# A nanobody against an RRM domain

The starting design is a nanobody that sits against the helices and a neighbouring strand of an RRM domain-containing protein from Protostomia.

Target sequence: MILFLLGQSLGYGFVNYVRQEDALKAVSTLNGLRLQNKTIKVSFARPSSESIKGANLYVSGLPKSMSQPELENLFRPYGQIITSRILSDNITG

Starting nanobody: EVQLVESGGGLVQAGGSLRLSCVASGISSGINYMAWYRQPPGNERDWVATIINDKIAYADSVKGRFTVSRDNAKNTLYLQMNSLEPEDTATYYCWDITNLIWGQGTLVTVSS

Here is the predicted structure of the unmutated complex.
Amino acid sequence: MILFLLGQSLGYGFVNYVRQEDALKAVSTLNGLRLQNKTIKVSFARPSSESIKGANLYVSGLPKSMSQPELENLFRPYGQIITSRILSDNITG
Amino acid sequence: EVQLVESGGGLVQAGGSLRLSCVASGISSGINYMAWYRQPPGNERDWVATIINDKIAYADSVKGRFTVSRDNAKNTLYLQMNSLEPEDTATYYCWDITNLIWGQGTLVTVSS
């Protein structure tokens, strides 16, 4: 019952900012941050000049217990976020 | 058990000041990665400030009025709130980012 609301995190996610300069600030501050027993890595997922005008960050090393709202809260200080998501455990995947 | 307990909330007149405390009770390896959030009545939880080691960031709406500090000897995070405005009315929460633990919140009401 409870699991219908959330999949299990795979420890990876994305955070897409409106402004690239804000994404740079997030990388410089959060890359290498320790969360519980893990050290997260934050990097640009891919440069884009056409499909997305913001800056998309790839985040790995997230604790399995971290929710998508918590991921967004962690990145919130650095700028306006377009989208954020955590890759969830798909039993088929 | 690790818990965060906020205190110092209350009723204050606009223009006034208030200091919030967040005490980390239980075992913690320090309070180096912490944040303050607030939830205005009927609204979403909103970011206020974050401290990660030596770097402090503030939301634009509170910059220059609010100051974060900490006392690691007491495992206590502080939020000094000056020049309070009615829109600062909210339940204030501290967040231990390292442990992914939230406090229960303390209510701040700013009257005009």
């Amino acid at each position: 019952m409870i699991l219908f609301l959330l999949g299990q995190s795979l420890g990876y996610g994305f955070v897409n900012y409106v402004r690239q300069e804000d994404a740079l600030k997030a990388v410089s501050t959060l890359n290498g941050l320790r969360l519980q027993n893990k050290t997260i890595k934050v990097s640009f997922a891919r440069p884009s000049s056409e499909s997305i005008k913001g800056a998309n960050l790839y985040v790995s090393g997230l604790p399995k217990s971290m929710s998508q709202p918590e991921l967004e809260n962690l990145f919130r200080p650095y700028g306006q976020i377009i989208t954020s998501r955590i890759l969830s455990d798909n039993i088929t995947g | 058990e690790v818990q965060l307990v906020e205190s110092g909330g209350g009723l204050v007149q606009a223009g006034g000041s208030l200091r919030l405390s967040c005490v980390a009770s239980g075992i913690s390896s320090g309070i180096n990665y912490m944040a303050w959030y607030r939830q205005p009545p009927g609204n979403e939880r909103d970011w206020v400030a974050t401290i990660i080691n030596d770097k402090i960031a503030y939301a634009d709406s509170v910059k220059g009025r609010f100051t974060v500090s900490r006392d690691n000897a007491k495992n206590t995070l502080y939020l000094q709130m000056n020049s309070l405005e009615p829109e600062d009315t909210a339940t204030y929460y501290c967040w231990d980012i390292t442990n992914l633990i939230w406090g229960q919140g303390t209510l701040v009401t700013v009257s005009s």

Residues are numbered sequentially along each chain, without an antibody numbering scheme. Every structure here is computed, and every change in binding is a prediction rather than a measurement.

The nanobody's framework meets a target helix: Tyr37 and Trp102 rest against target Asn73, with Tyr37 also hydrogen-bonding to its backbone. Trp47 covers target Arg76 and Pro77, and Asp46 forms a salt bridge with that arginine. Along the strand, Tyr33 of CDR1 touches target Leu33 and Arg34, while Ile52 of CDR2 touches target Leu33.

In CDR3, Trp95 lies against target Glu70, Asn73 and Leu74, and Ile97 shares that leucine. Thr98 makes a backbone-to-backbone hydrogen bond with target Gln36, and Leu100 reaches target Pro63 and Met66.

Each variant edits the nanobody and is compared with the current lead, initially this design.

## The CDR3 and CDR2 loops

What follows from changing Thr50 to Asp in CDR2 and Leu100 to Trp in CDR3?

Prediction: The variant ranks far worse. Thr50 only grazes target Pro77, while Leu100 sits against target Pro63 and Met66. The variant cannot be placed reliably, so its contacts are unknown. A charge beside proline or a bulky ring near methionine could each be responsible.

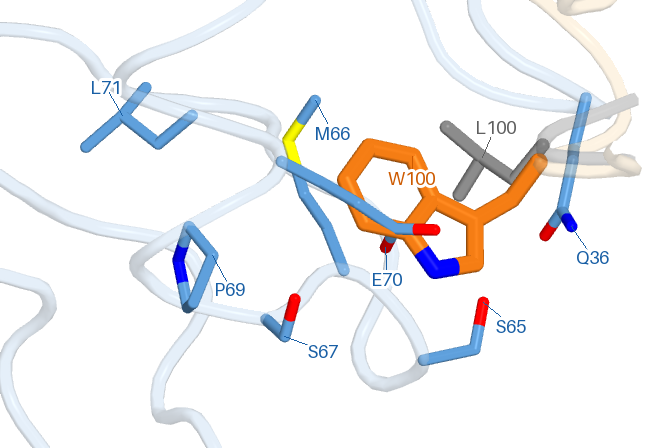
Leu100 to Trp is overlaid on the lead's pose near target Gln36, Met66 and Glu70, with the old side chain gray, the new one orange and target residues blue. Each close-up shows one of several predicted models, with close polar atoms joined by dashes; some don't hold up in repeat predictions, and the text doesn't count them.

Suppose CDR3 takes two acids, Trp95 to Asp and Leu100 to Asp?

Prediction: This pair is predicted to diminish binding, and its pose is uncertain. The original side chains cover target Leu74 and Met66, among others. Small charged groups plausibly cover such greasy surfaces poorly, and target Glu70 could repel them.

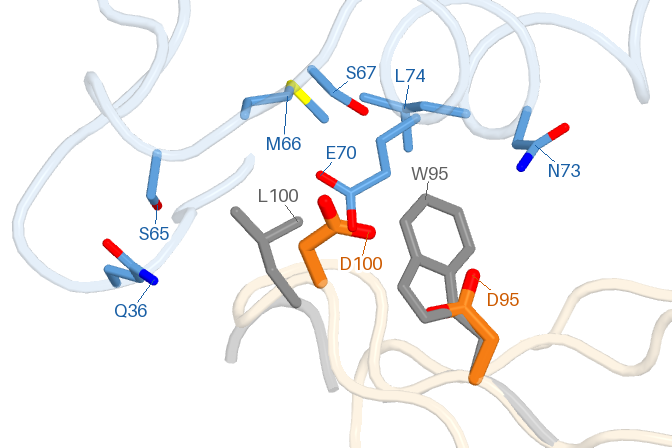
Trp95 to Asp and Leu100 to Asp are overlaid on the lead's pose near target Met66, Glu70, Asn73 and Leu74.

How does the same loop take Ile97 to Tyr with Leu100 to Pro?

Prediction: It ranks worse, with no dependable model of the complex. Both original residues make nonpolar contacts, Ile97 with target Leu74 and Leu100 with target Pro63 and Met66. Tyrosine needs more room and proline restricts the backbone, so either might distort the loop.

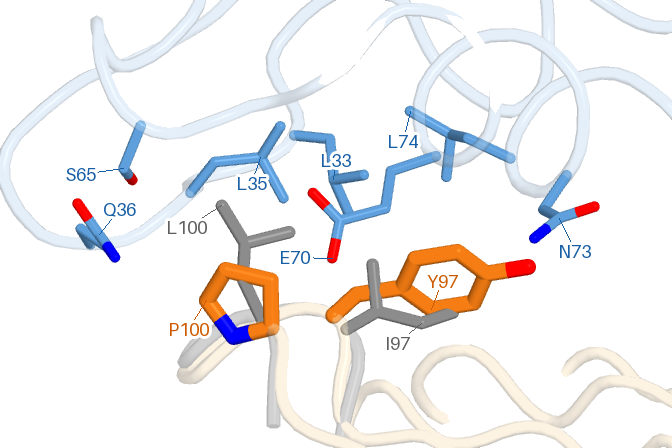
Ile97 to Tyr and Leu100 to Pro are overlaid on the lead's pose near target Leu35, Gln36, Glu70 and Leu74.

What about a single edit in CDR2, Lys55 to Arg?

Prediction: The edit is predicted to diminish binding. Lys55 just brushes target Ser28, and arginine keeps its positive charge. The variant has no trustworthy pose, and so marginal a contact does not explain the loss.

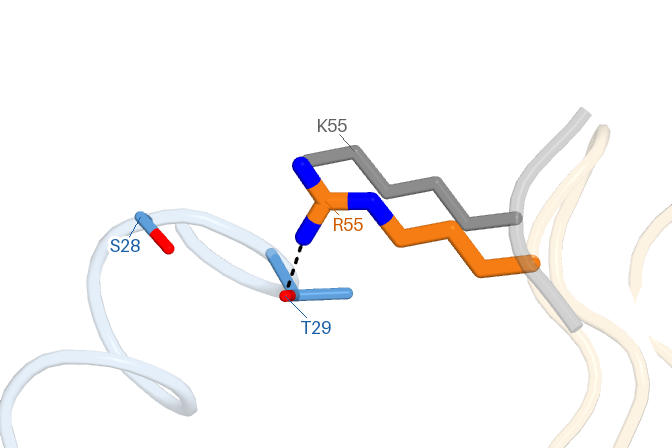
Lys55 to Arg is shown beside target Ser28 and Thr29.

Back in CDR3, what comes of Ile97 to Gln with Asn99 to Leu?

Prediction: The pair ranks worse, and its placement is unresolved. A polar amide replaces the isoleucine against target Leu74, while a greasy side chain replaces the asparagine that skims target Gln36. Either may be mismatched to its neighbour.

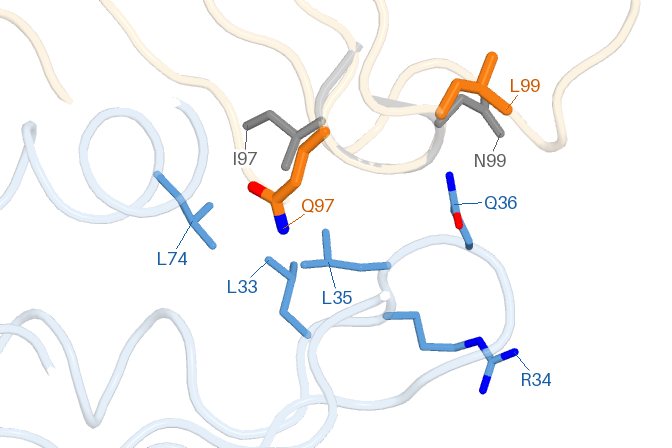
Ile97 to Gln and Asn99 to Leu are overlaid on the lead's pose near target Leu35, Gln36 and Leu74.

And if the only edit is Asn99 to Ser?

Prediction: This ranks worse than the current lead, still the starting design. Asn99 has only a faint contact with target Gln36, and the serine variant gives no reliable pose, so the contacts offer no reason.

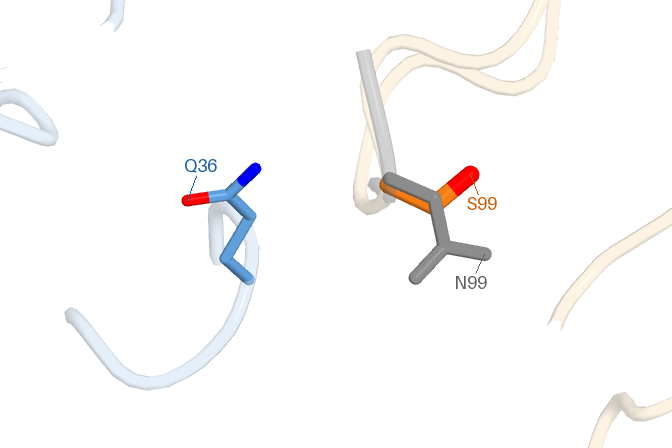
Asn99 to Ser is shown beside target Gln36.

What happens when Ala57 to Phe, in CDR2, accompanies Asn99 to Ser?

Prediction: The variant ranks better, and both edits enter the current lead. Ala57 has no lasting contact, whereas Phe57 lies against target Pro77 and Tyr78, good partners for an aromatic ring. The backbone of Ser99 hydrogen-bonds to target Gln36.

Elsewhere, Tyr37 adds a hydrogen bond to target Asn73 and Thr50 settles against target Pro77. Ile52 moves from target Leu33 to Thr29, and Tyr33 leaves target Arg34. Since Ser99 alone ranks worse, the phenylalanine probably drives the gain, though it is never tried without the serine.

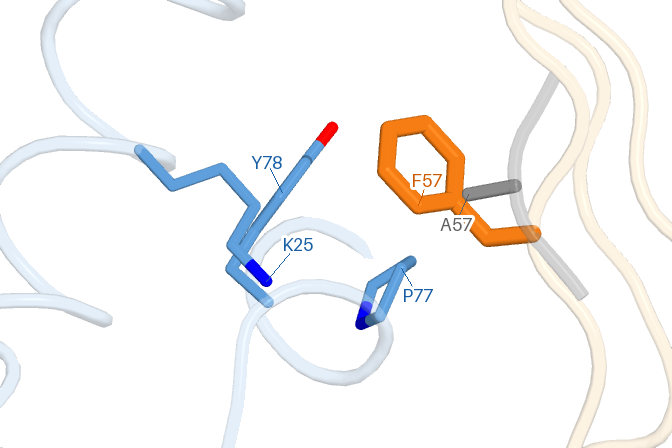
Ala57 to Phe is shown with target Lys25, Pro77 and Tyr78.

## Along the target's strand

How does CDR3 fare with Thr98 to Asp and Leu100 to His?

Prediction: Together they are predicted to diminish binding sharply. In the current lead, Thr98 touches target Arg34 and keeps its backbone bond to target Gln36, while Leu100 meets target Met66. An acid might seem a natural partner for arginine, but the variant has no credible pose to show such a pairing. The more polar histidine could equally be at fault.

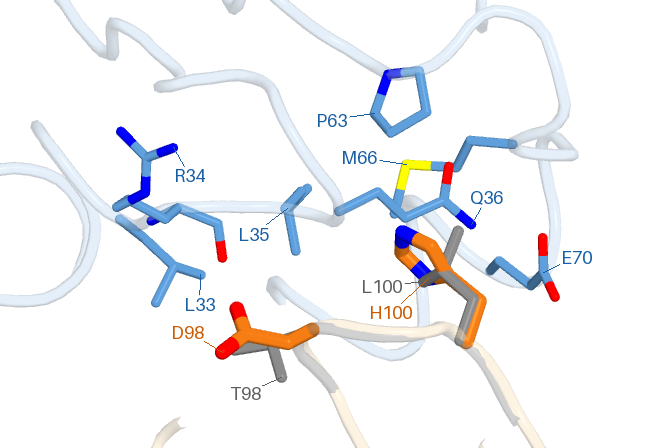
Thr98 to Asp and Leu100 to His are overlaid on the lead's pose near target Arg34, Gln36 and Met66.

What does Thr98 to Arg do by itself?

Prediction: It ranks far better and is carried into the current lead. Arg98 retains the backbone bond to target Gln36, stretches along target Leu33 as well as Arg34, and adds a hydrogen bond to the backbone of Arg34. This brings two positive charges close together, but the added packing and hydrogen bond apparently outweigh any repulsion. Charge alone would be a poor guide here.

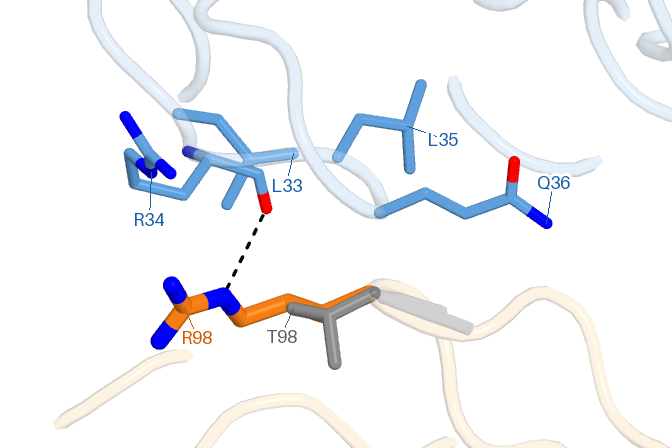
Thr98 to Arg is shown with target Leu33, Arg34, Leu35 and Gln36.

Now consider Tyr33 to Val in CDR1 with Arg98 to Lys. What results?

Prediction: The variant ranks far worse. Val33 still touches target Leu33, but Lys98 keeps only the backbone bond to target Gln36, giving up arginine's other contacts. Trp95 also trades target Leu74 for Glu70. Arginine's broad, hydrogen-bonding tip may matter more than its charge, although losing the tyrosine ring could contribute too.

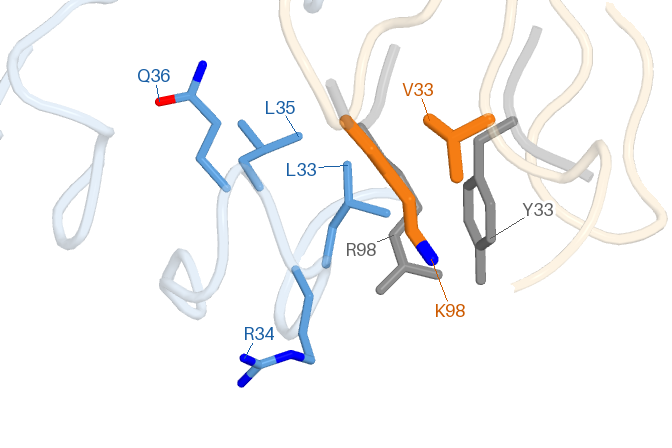
Arg98 to Lys and Tyr33 to Val are shown with target Leu33, Arg34 and Gln36.

## Around the target's Thr29 and Tyr78

What if CDR2 receives Thr50 to Ile and Ile52 to Thr?

Prediction: A large drop in binding is predicted. Ile50 keeps the contact with target Pro77, while position 52 exchanges packing against target Thr29 for a hydrogen bond to target Tyr78. Ile97 gains target Leu74, Leu100 gains target Pro63, and Trp102 hydrogen-bonds to target Glu70.

Arg98, however, loses its hydrogen bond to the backbone of target Arg34 and moves away from that residue's charge. The new contacts may reflect a shifted pose that weakens the hold on the strand.

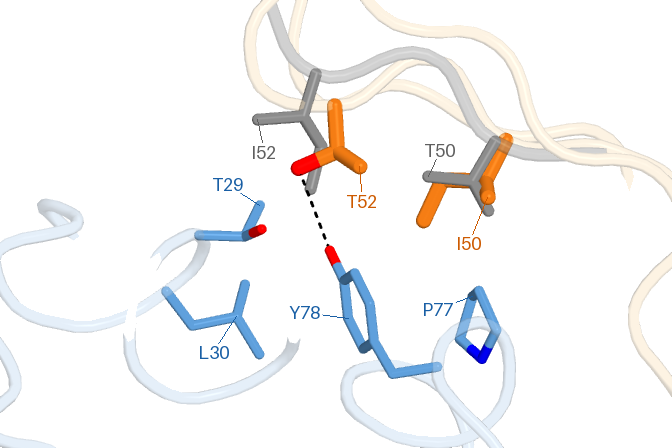
Ile52 to Thr and Thr50 to Ile are shown with target Thr29, Pro77 and Tyr78.

Where do Ile31 to Val, in CDR1, and Ile52 to Val lead?

Prediction: The pair is predicted to boost binding, and both edits join the current lead. Neither residue at position 31 holds a steady contact, and Val52 rests against target Thr29 as isoleucine does. Each edit removes one carbon and stays nonpolar. The contacts do not explain the gain or tell us which edit supplies it.

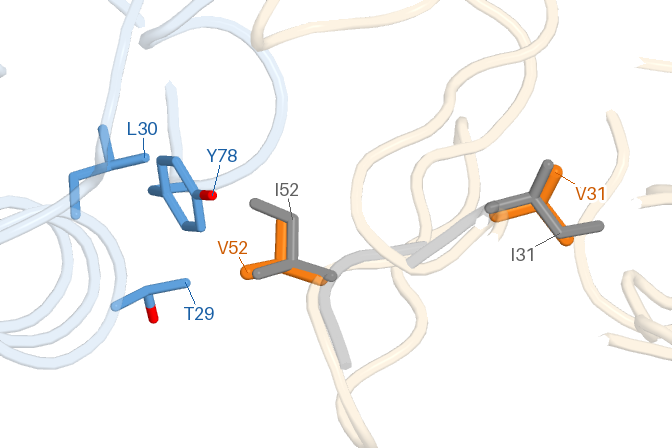
Ile52 to Val and Ile31 to Val are shown with target Thr29, Leu30 and Tyr78.

## CDR3 position 100 and the CDR2 edge

What is the effect of Phe57 to Trp with Leu100 to Phe?

Prediction: This variant ranks far worse and cannot be positioned with confidence. In the current lead, Phe57 nestles against target Lys25, Pro77 and Tyr78, and Leu100 now lies against target Leu35 and Gln36. Both replacements are larger, so crowding at either site is plausible.

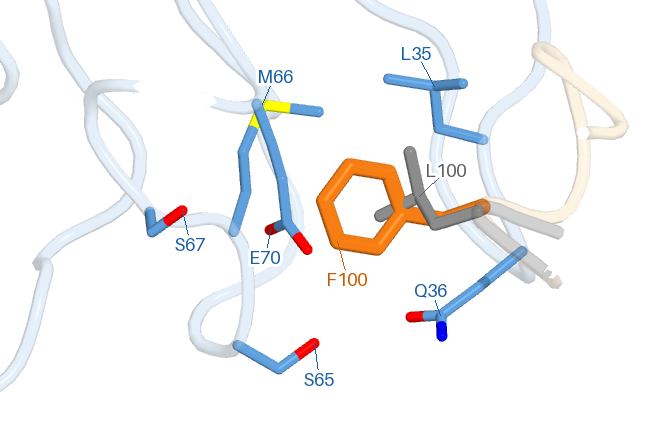
Leu100 to Phe is shown with target Leu35, Gln36, Met66 and Glu70.

How about Leu100 to Tyr alone?

Prediction: This one edit is predicted to diminish binding greatly. No reliable pose shows what replaces leucine's contacts with target Leu35 and Gln36, but the loss belongs to this position. A rigid ring with a polar tip seems to suit the site less well than a compact, branched side chain.

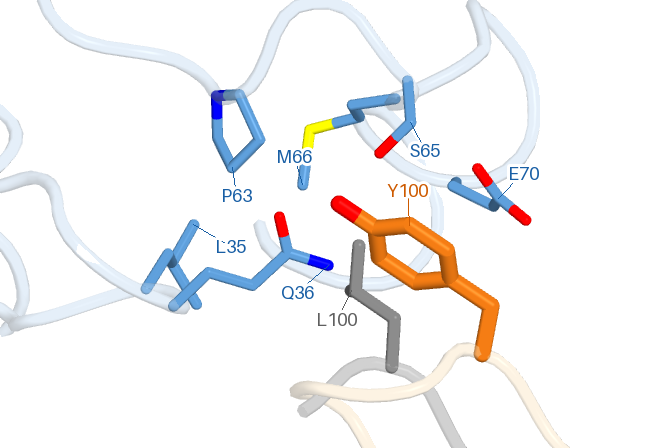
Leu100 to Tyr is shown with target Leu35, Gln36, Pro63 and Met66.

What do we get from Phe57 to Tyr with Leu100 to Met?

Prediction: It ranks worse. Tyr57 stays against target Pro77 and Tyr78 and hydrogen-bonds to target Thr29, but loses target Lys25. Met100 keeps target Leu35 and swaps target Gln36 for Met66. The new hydrogen bond may not repay the cost of taking a hydroxyl out of water, or flexible methionine may fit less snugly.

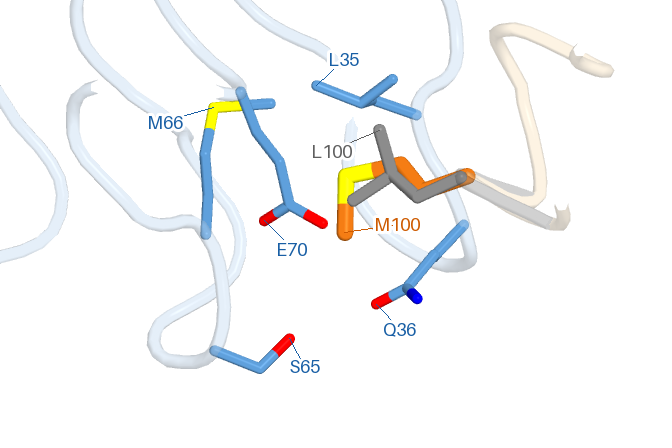
Leu100 to Met is shown with target Leu35, Gln36 and Met66.

And Lys55 to Ser together with Leu100 to Phe?

Prediction: Binding is predicted to diminish. Ser55 gives up lysine's light touch on target Ser28 and Thr29. Phe100 keeps target Leu35 and Gln36 and adds target Pro63, Met66 and Glu70, yet Ser99 loses its backbone bond to target Gln36. The ring may gain surface by displacing the loop, though the edit at position 55 could share the blame.

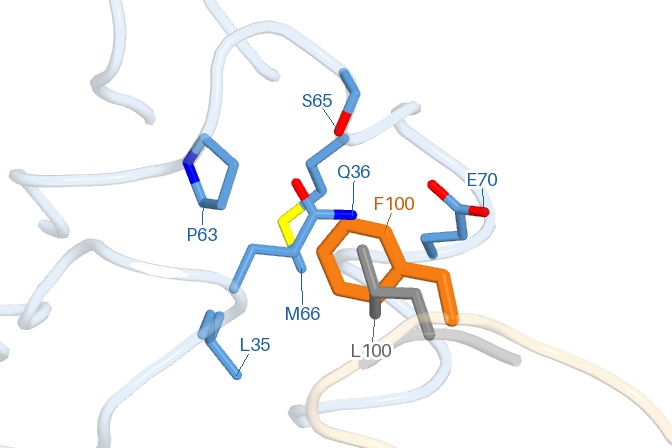
Leu100 to Phe is shown with target Leu35, Gln36, Pro63, Met66 and Glu70.

## The interface as a whole

The best design carries Ile31 to Val, Ile52 to Val, Ala57 to Phe, Thr98 to Arg and Asn99 to Ser. It ranks far better than the start, and its interface is predicted with confidence.

Final nanobody: EVQLVESGGGLVQAGGSLRLSCVASGISSGVNYMAWYRQPPGNERDWVATIVNDKIFYADSVKGRFTVSRDNAKNTLYLQMNSLEPEDTATYYCWDIRSLIWGQGTLVTVSS

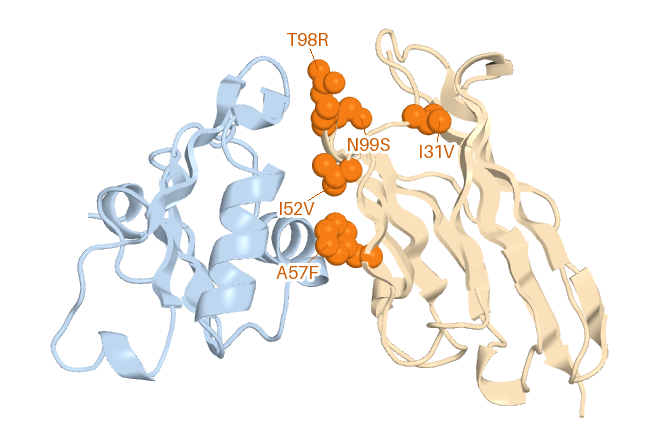
The final complex shows the target in pale blue and the nanobody in pale orange, with side chains that differ from the start as orange spheres.

What does this target want from a binder? Along its strand and the adjoining loop, the predictions favor Arg98, which covers target Leu33 and Arg34 and hydrogen-bonds to the target's backbone. Beside it, Tyr33 touches target Leu33, the backbones of Arg98 and Ser99 hold target Gln36, and a compact, nonpolar Leu100 meets target Leu35 and Gln36.

On the helices, they favor Phe57 against target Lys25, Pro77 and Tyr78, with a small nonpolar Val52 at target Thr29. The design also retains Thr50 and Trp47 at target Pro77, and the aromatic Tyr37 and Trp95 around target Asn73 and Leu74, although Trp47 and Tyr37 are never varied.

The predictions disfavor every variant that replaces Leu100, though only tyrosine is tested alone. With the same caution about paired edits, they argue against acids at positions 50, 95 and 98, lysine at 98, threonine at 52, and rings larger or more polar than phenylalanine at 57. Above all, avoid gaining contacts at the expense of the hydrogen bonds to target Arg34 and Gln36.